Mutations in a nanobody designed against a PspA-associated domain-containing protein

Target, a PspA-associated domain-containing protein from Bacillota (possibly one domain of it): MIIRVLTEGQYRLDGNALAELDAMDDSLLDAVGAGDEQQFAERLRQVVELVQTRGKRIPDDELVESDLVIPAPDTTLEEARELFAGYPRNLR

Starting nanobody, numbered sequentially along the chain: EVQLVESGGGLVQPGGSLTLSCAASGSKYKFVLMAWYRQAPGKKRELVAEIEVSGRAYYMDSVKGRFTISRDNAKNSVYLQMNSLRAEDTAVYYCAAWDLRYREDNHYHWGQGTLVTVSS

Backbone model:
């Protein structure tokens, strides 16, 4: 699976790392829905760290289609709400 | 509903230039990634260039230095400036925009395409 971390690059992840990422996904969406800035920042850091440590970075001159896109590590909750609006509305 | 509408395609001579435009409507949200793809007759669709919401851009090797992708986030629009056009650049060019997703499904939104023909 090809994952783009905005501003950081593209990474190739295997199935075990993807399963861990999938488990973190709900926590990140929960933080966006709850408006909890500290929780959002912590979860985003954990998600990016997982991708960067468990993934293999693809050189920027090897442009490939991404399967998943993750916000930049310094994305604020306010910025994330603009980016995740489709997902948070399902949490009501 | 998200709709992408490309414009700016046409017939140009080798060495010529074109600017493609794509306007997105029906979304309240920024697209984290916008891109141009192209498909030549008898070939599979290929990713030409993409640009992040930050403005960071990436290009396929064969167009690097000749094409410039840009975006206007306020208008939800993406552009492709194509210079030094070659016959092999002849294709239908498609605009694509990406919503965030975590797990599954392709969340690309696609335009209808605009034809670029590079011929003497």
């Amino acid at each position: 699976m090809i994952i783009r971390v905005l501003t950081e690059g593209q990474y190739r992840l295997d199935g075990n790392a993807l399963a861990e990422l999938d488990a973190m996904d709900d926590s990140l969406l929960d933080a966006v829905g709850a408006g909890d800035e500290q929780q959002f920042a912590e979860r985003l850091r954990q998600v990016v760290e997982l991708v960067q440590t468990r993934g293999k970075r693809i050189p920027d001159d090897e442009l490939v289609e991404s399967d998943l896109v993750i916000p930049a590590p310094d994305t604020t909750l306010e910025e994330a709400r603009e980016l995740f609006a489709g997902y948070p509305r399902n949490l009501r | 509903e998200v709709q992408l509408v490309e414009s700016g395609g046409g017939l140009v001579q080798p060495g010529g230039s074109l600017t493609l435009s794509c306007a997105a409507s029906g979304s309240k949200y920024k697209f984290v990634l916008m891109a141009w793809y192209r498909q030549a007759p008898g070939k599979k669709r290929e990713l030409v260039a993409e640009i992040e919401v930050s403005g960071r851009a990436y290009y396929m090797d064969s167009v690097k230095g000749r094409f410039t992708i840009s975006r206007d986030n306020a208008k939800n629009s993406v552009y492709l400036q194509m210079n030094s056009l070659r016959a092999e650049d002849t294709a239908v060019y498609y605009c694509a925009a990406w919503d965030l997703r975590y797990r599954e499904d392709n969340h690309y939104h696609w335009g209808q395409g605009t034809l670029v023909t590079v011929s003497s």

Every structure and binding outcome here is a computed prediction, not a measurement.

1. K28I+V53I is predicted to improve binding over the starting nanobody and becomes the running best. In CDR2, V53 has no stable contact, whereas the longer isoleucine just reaches target L6 and L83. Position 28 in CDR1 engages the target neither before nor after. A little extra hydrophobic contact may help, but the two mutations are not separated.

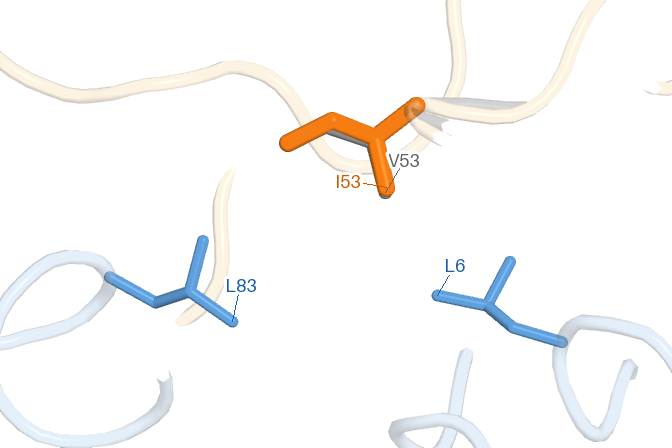
V53I beside target L6 and L83, with the old side chain gray, the new one orange and target residues blue. The close-ups each come from a single predicted structure, whose polar contacts are dashed; the text goes by what most predictions agree on, which may be fewer bonds.

2. E50W+E52L+Y108H is expected to reduce affinity sharply, and the model cannot place the mutant reliably. In the running best, both CDR2 glutamates form salt bridges with target R4, and E52 also hydrogen-bonds to the backbone of target T7. Y108 only grazes target E65. Hydrophobic replacements would leave the arginine without its acidic partners, a plausible cause of the loss.

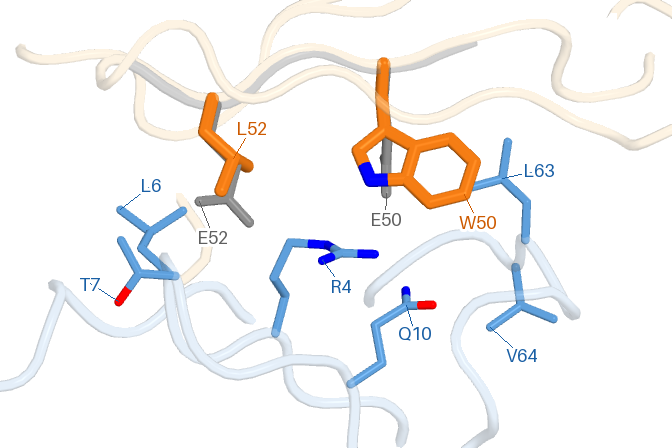
E50W and E52L overlaid on the earlier pose, near target R4, L6, T7 and L63.

3. E50D+D99S+L100K is far less likely to bind, by the model, and also yields no trustworthy pose. The shorter aspartate may struggle to reach target R4, while lysine puts a charge where L100 of CDR3 nestles against target P71, L83 and F84. Either could be costly. D99 has no stable contact to lose.

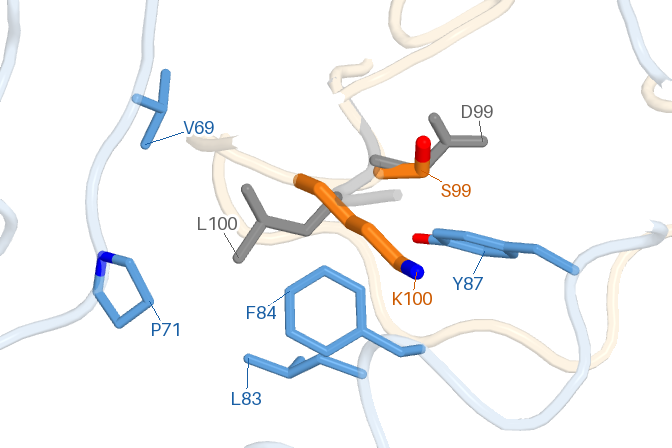
L100K and D99S overlaid on the earlier pose, near target V69, P71, L83 and F84.

4. Y29N+V32E+L100F is predicted to be harmless but brings no gain, so it is not kept. Phenylalanine still lies against target P71 and F84, trading L83 for I70 and Y87, which suggests that this hydrophobic patch has room for a ring. In CDR1, E32 retains the valine's contacts, N29 only skims target residues 82 to 85, and K30 loses its salt bridge to target E82.

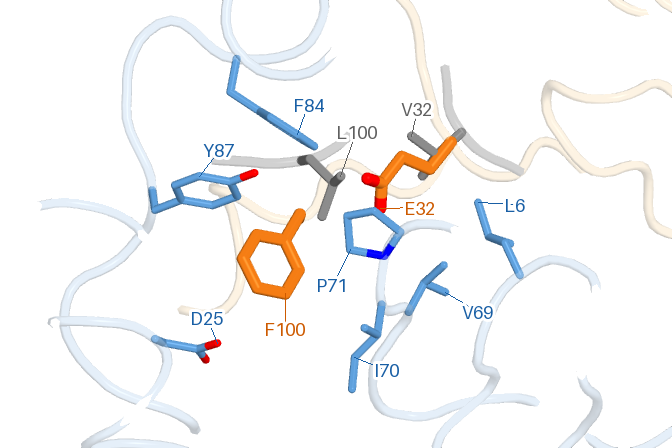
L100F and V32E among target L6, V69, I70, P71, F84 and Y87.

5. E104Q+N106W+H107W is computed to be unfavorable. Neutralizing E104 removes a salt bridge to target R92, and binder V32 loses contact with target L6. W106 gains contacts with target D67 and L68, including a hydrogen bond to the D67 backbone, while W107 finds no steady partner. The gains apparently fail to cover the losses.

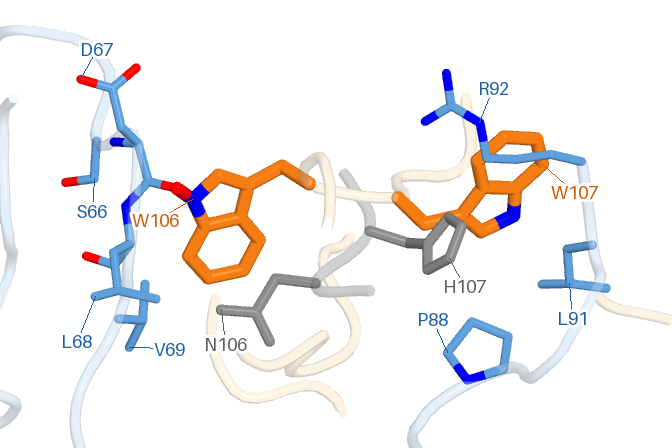
N106W and H107W with target D67, L68 and R92.

6. Y58K+W98R+H107Y is expected to enhance affinity, and all three mutations are carried forward. Position 58 leaves target R4 and L63 to lie along D60 and hydrogen-bond to Q10 and the E62 backbone. Where W98 rests on target residues 66 to 69, R98 keeps the V69 contact and hydrogen-bonds to the backbone of S66 and D67. Long, positive donors plausibly suit this acidic loop. Y107 has no stable contact.

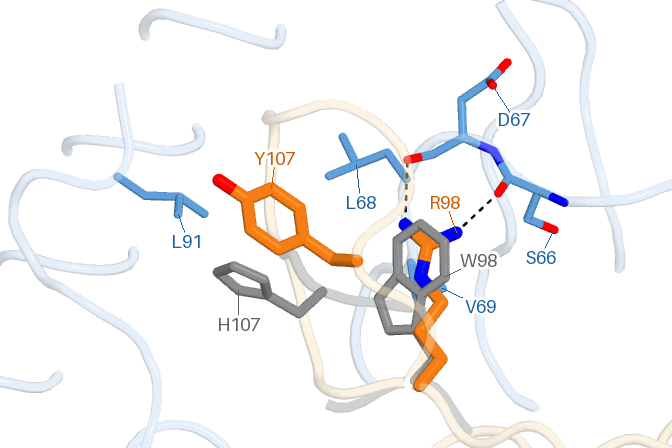
W98R and H107Y with target S66, D67, L68 and V69.

7. R98N+Y108Q is predicted to impair binding. Asparagine loses the hydrogen bonds to target S66 and D67 and only just reaches V69, probably because it is too short. Q108 also gives up a faint contact with target S66, so position 98 may not be solely responsible.

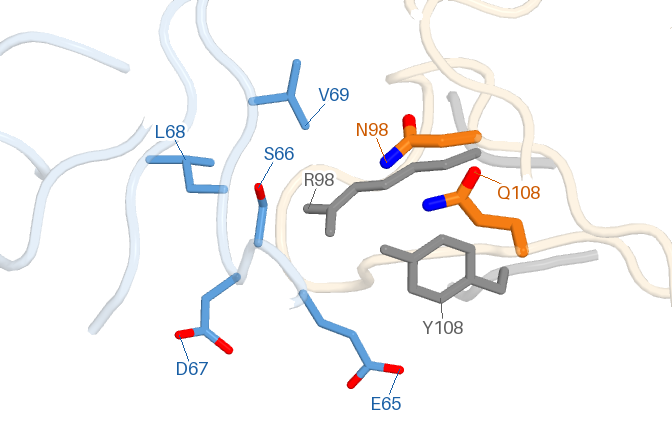
R98N and Y108Q beside target S66, D67 and V69.

8. V32I+L100Q is predicted to be very harmful. L100 sits among target V69, P71, L83 and F84, whereas glutamine keeps only a trace of contact with L83. I32 holds on to target V69 but loses L6. A polar amide seems poorly matched to this hydrophobic patch, in line with the lysine of mutant 3.

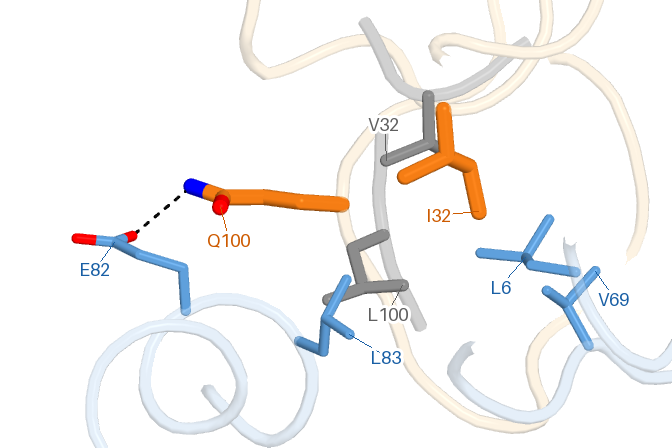
L100Q and V32I near target L6, V69 and L83, with the old binder overlaid on the new pose.

9. D99S+Y102G+Y108R is computed to be favorable and becomes the running best. The new residues touch the target only lightly, and the clearest gains lie elsewhere: backbone-to-backbone hydrogen bonds form from binder K30 to target E82, and from binder L100 to target L83 and A85. R103 loses a salt bridge to target D25. Glycine may let CDR3 settle closer against the target's main chain, though no single mutation can be credited.

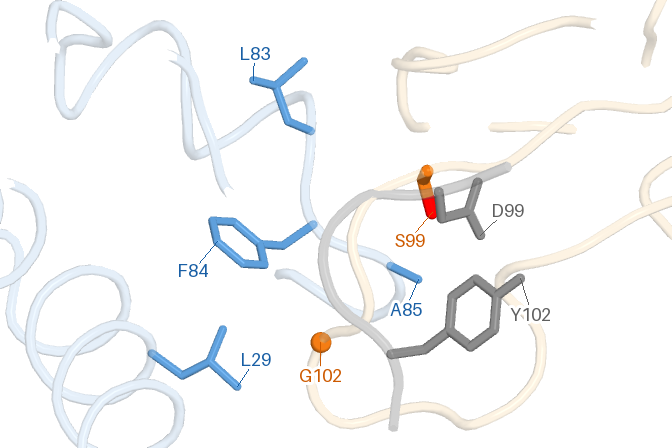
Y102G and D99S near target L29, L83, F84 and A85, with the old binder overlaid on the new pose.

10. K30G+R56I+N106E is less likely to bind, by the model. Glycine loses both the salt bridge and the backbone bond to target E82. I56 removes a positive charge near target R4 and R57, but also the salt bridge to D60. The pose shifts and L100 loses its backbone bond to target L83, so any relief from repulsion appears to be outweighed.

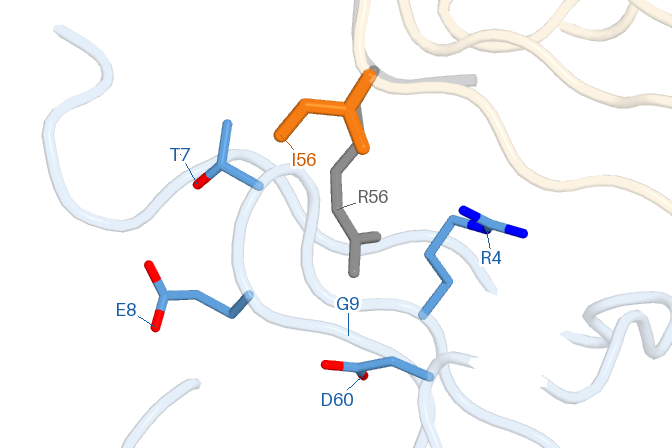
R56I near target R4, T7 and D60.

11. S54T+Y59W+L100I is expected to reduce affinity greatly. Positions 54 and 59 remain marginal to the interface. Isoleucine keeps the leucine's hydrophobic partners and adds target I70, yet loses the backbone bonds to target L83 and A85. Binder R103 and E104 also lose their hydrogen bonds to target A85 and G86. Branching next to the backbone may disturb the loop, suggesting that hydrophobicity alone is insufficient here.

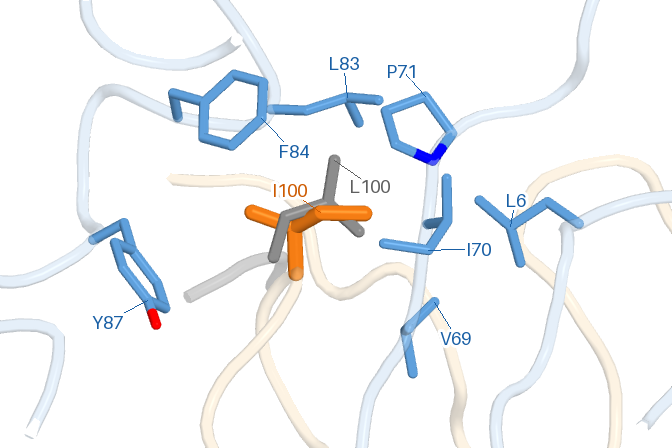
L100I among target V69, I70, P71, L83 and F84.

12. R56L+L100A+R101F is predicted to be harmful. The small A100 leaves the hydrophobic patch for target Y87, and F101 takes its place in a shifted pose. The patch is thus still covered, but the backbone bonds to target E82, L83 and A85 are gone, as is the salt bridge from R56 to target D60. These losses may explain why the replacement falls short.

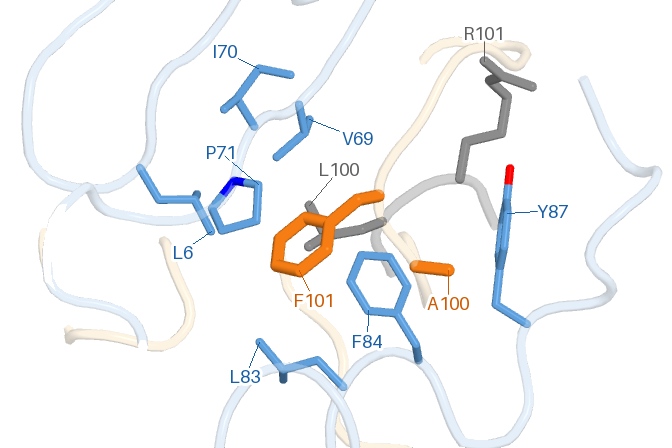
L100A and R101F with target V69, P71, L83, F84 and Y87.

13. K30G+E104D is computed to be strongly unfavorable. Glycine again gives up target E82, and the shorter D104 loses the glutamate's hold on target A85 and G86. The pose shifts, and L100 loses its backbone bonds too. Positions 30 and 104 may together secure the two ends of this target segment.

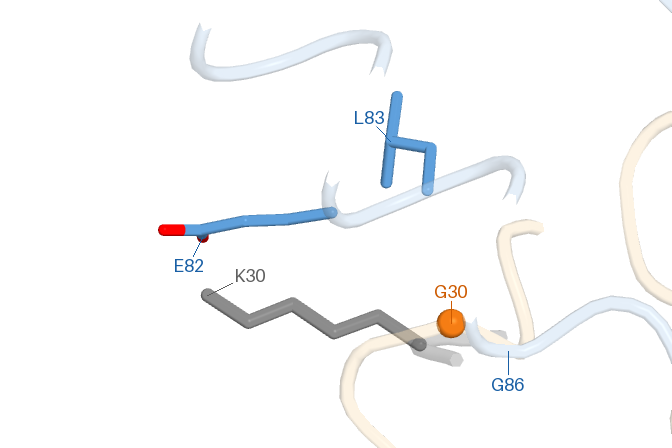
K30G beside target E82, L83 and G86.

14. I28L+K58L+S99D is predicted to impair binding severely. I28, which now rests against target R89, gives way to a leucine with no stable contact. L58 meets target L63, but its side chain cannot replace the lysine's hydrogen bonds to Q10, D60 and E62. D99 loses the serine's light contacts, the pose shifts, and K30 loses its backbone bond to target E82. Several losses probably contribute.

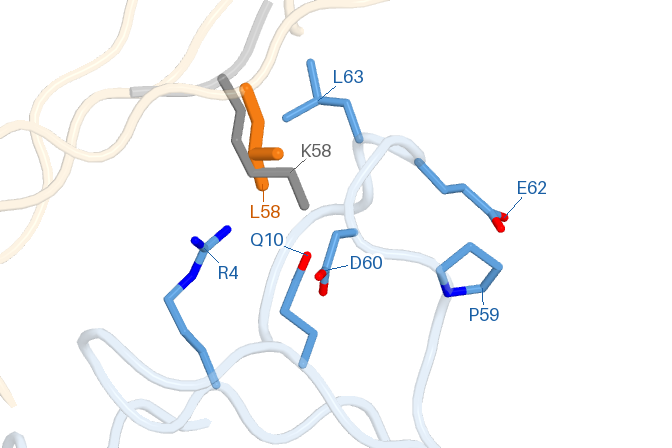
K58L near target Q10, D60, E62 and L63.

15. S54G+R98W is expected to reduce affinity. R98 lies against target V69 in the running best, while the restored tryptophan merely brushes S66. G54 loses a faint contact with target T7, and R103 loses its backbone bond to target A85. Together with mutants 6 and 7, this suggests a preference for arginine at 98, although none changes that position alone.

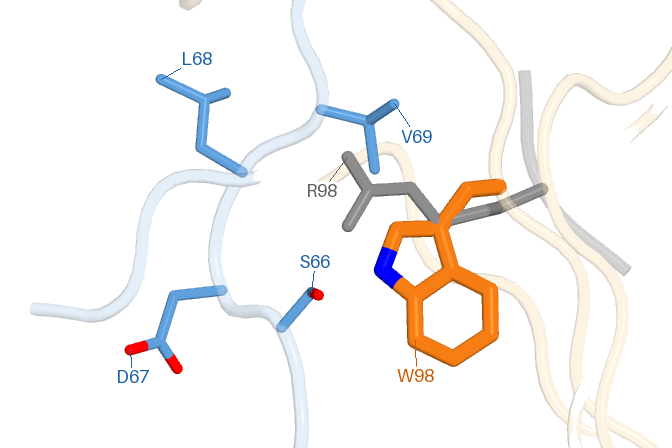
R98W beside target S66, D67, L68 and V69.

16. I28N+G102D+R103W is less likely to bind, by the model. W103 finds target L21, D22, D25 and L68, but abandons the salt bridge to D30 and the backbone bond to A85. D102 hydrogen-bonds to target Y87 yet sits near the acidic D25 and D26, where repulsion is likely. N28 loses target R89, and the backbone bonds to target E82 and L83 also go.

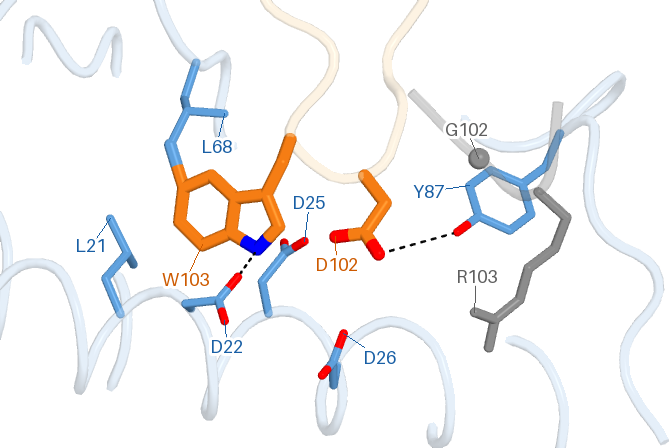
R103W and G102D near target D22, D25, D26 and Y87, with the old binder overlaid on the new pose.

17. I53Y+Y59N+R103L is predicted to be very harmful. L103 settles against target D25, L28, V47 and I70, losing the arginine's bonds to D30 and A85, and binder E104 lets go of target G86. Y53 loses a slight contact with target L83, while position 59 stays peripheral. As in mutant 16, new hydrophobic contacts at 103 seem a poor exchange for the polar ones.

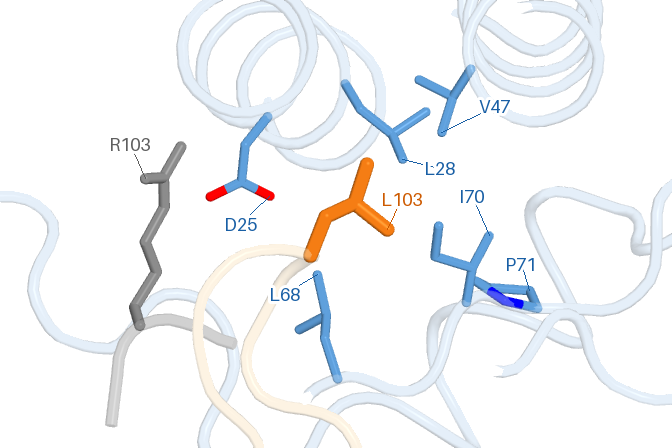
R103L near target D25, L28, V47 and I70, with the old binder overlaid on the new pose.

The best design overall is mutant 9, which carries K28I+V53I+Y58K+W98R+D99S+Y102G+H107Y+Y108R. It is predicted to bind far better than the starting nanobody, with a confidently modelled interface.

Final sequence: EVQLVESGGGLVQPGGSLTLSCAASGSIYKFVLMAWYRQAPGKKRELVAEIEISGRAKYMDSVKGRFTISRDNAKNSVYLQMNSLRAEDTAVYYCAARSLRGREDNYRHWGQGTLVTVSS

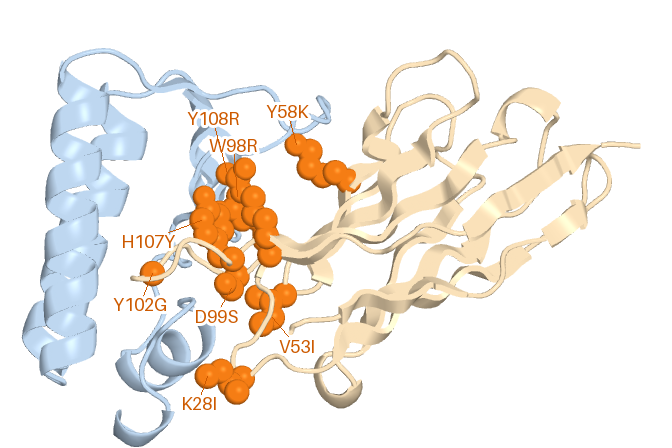
The final complex, with the target pale blue, the binder pale orange and side chains that differ from the start as orange spheres.

The predictions favor a binder that covers the target's hydrophobic patch at V69, P71, L83 and F84 while pairing with the backbone of target E82, L83 and A85. Every mutant of the final design loses some of that pairing and fares worse. Leucine at binder position 100 does both jobs, and phenylalanine appears tolerated in an earlier background. Binder K30, R103 and E104 support it with long, charged side chains that reach target E82, D30 and the G86 backbone, respectively. The pairing to target E82 and L83 appears when small residues at 99 and 102 arrive together with R108.

Elsewhere, the model favors glutamates at 50 and 52 facing target R4, lysine at 58 donating hydrogen bonds to the target's acidic loop, and arginine at 98 beside target V69. It disfavors polar, very small or beta-branched residues at 100, hydrophobic replacements for the glutamate pair or for R103, and glycine at 30. Because the mutations come in groups, each preference for a single position remains an inference.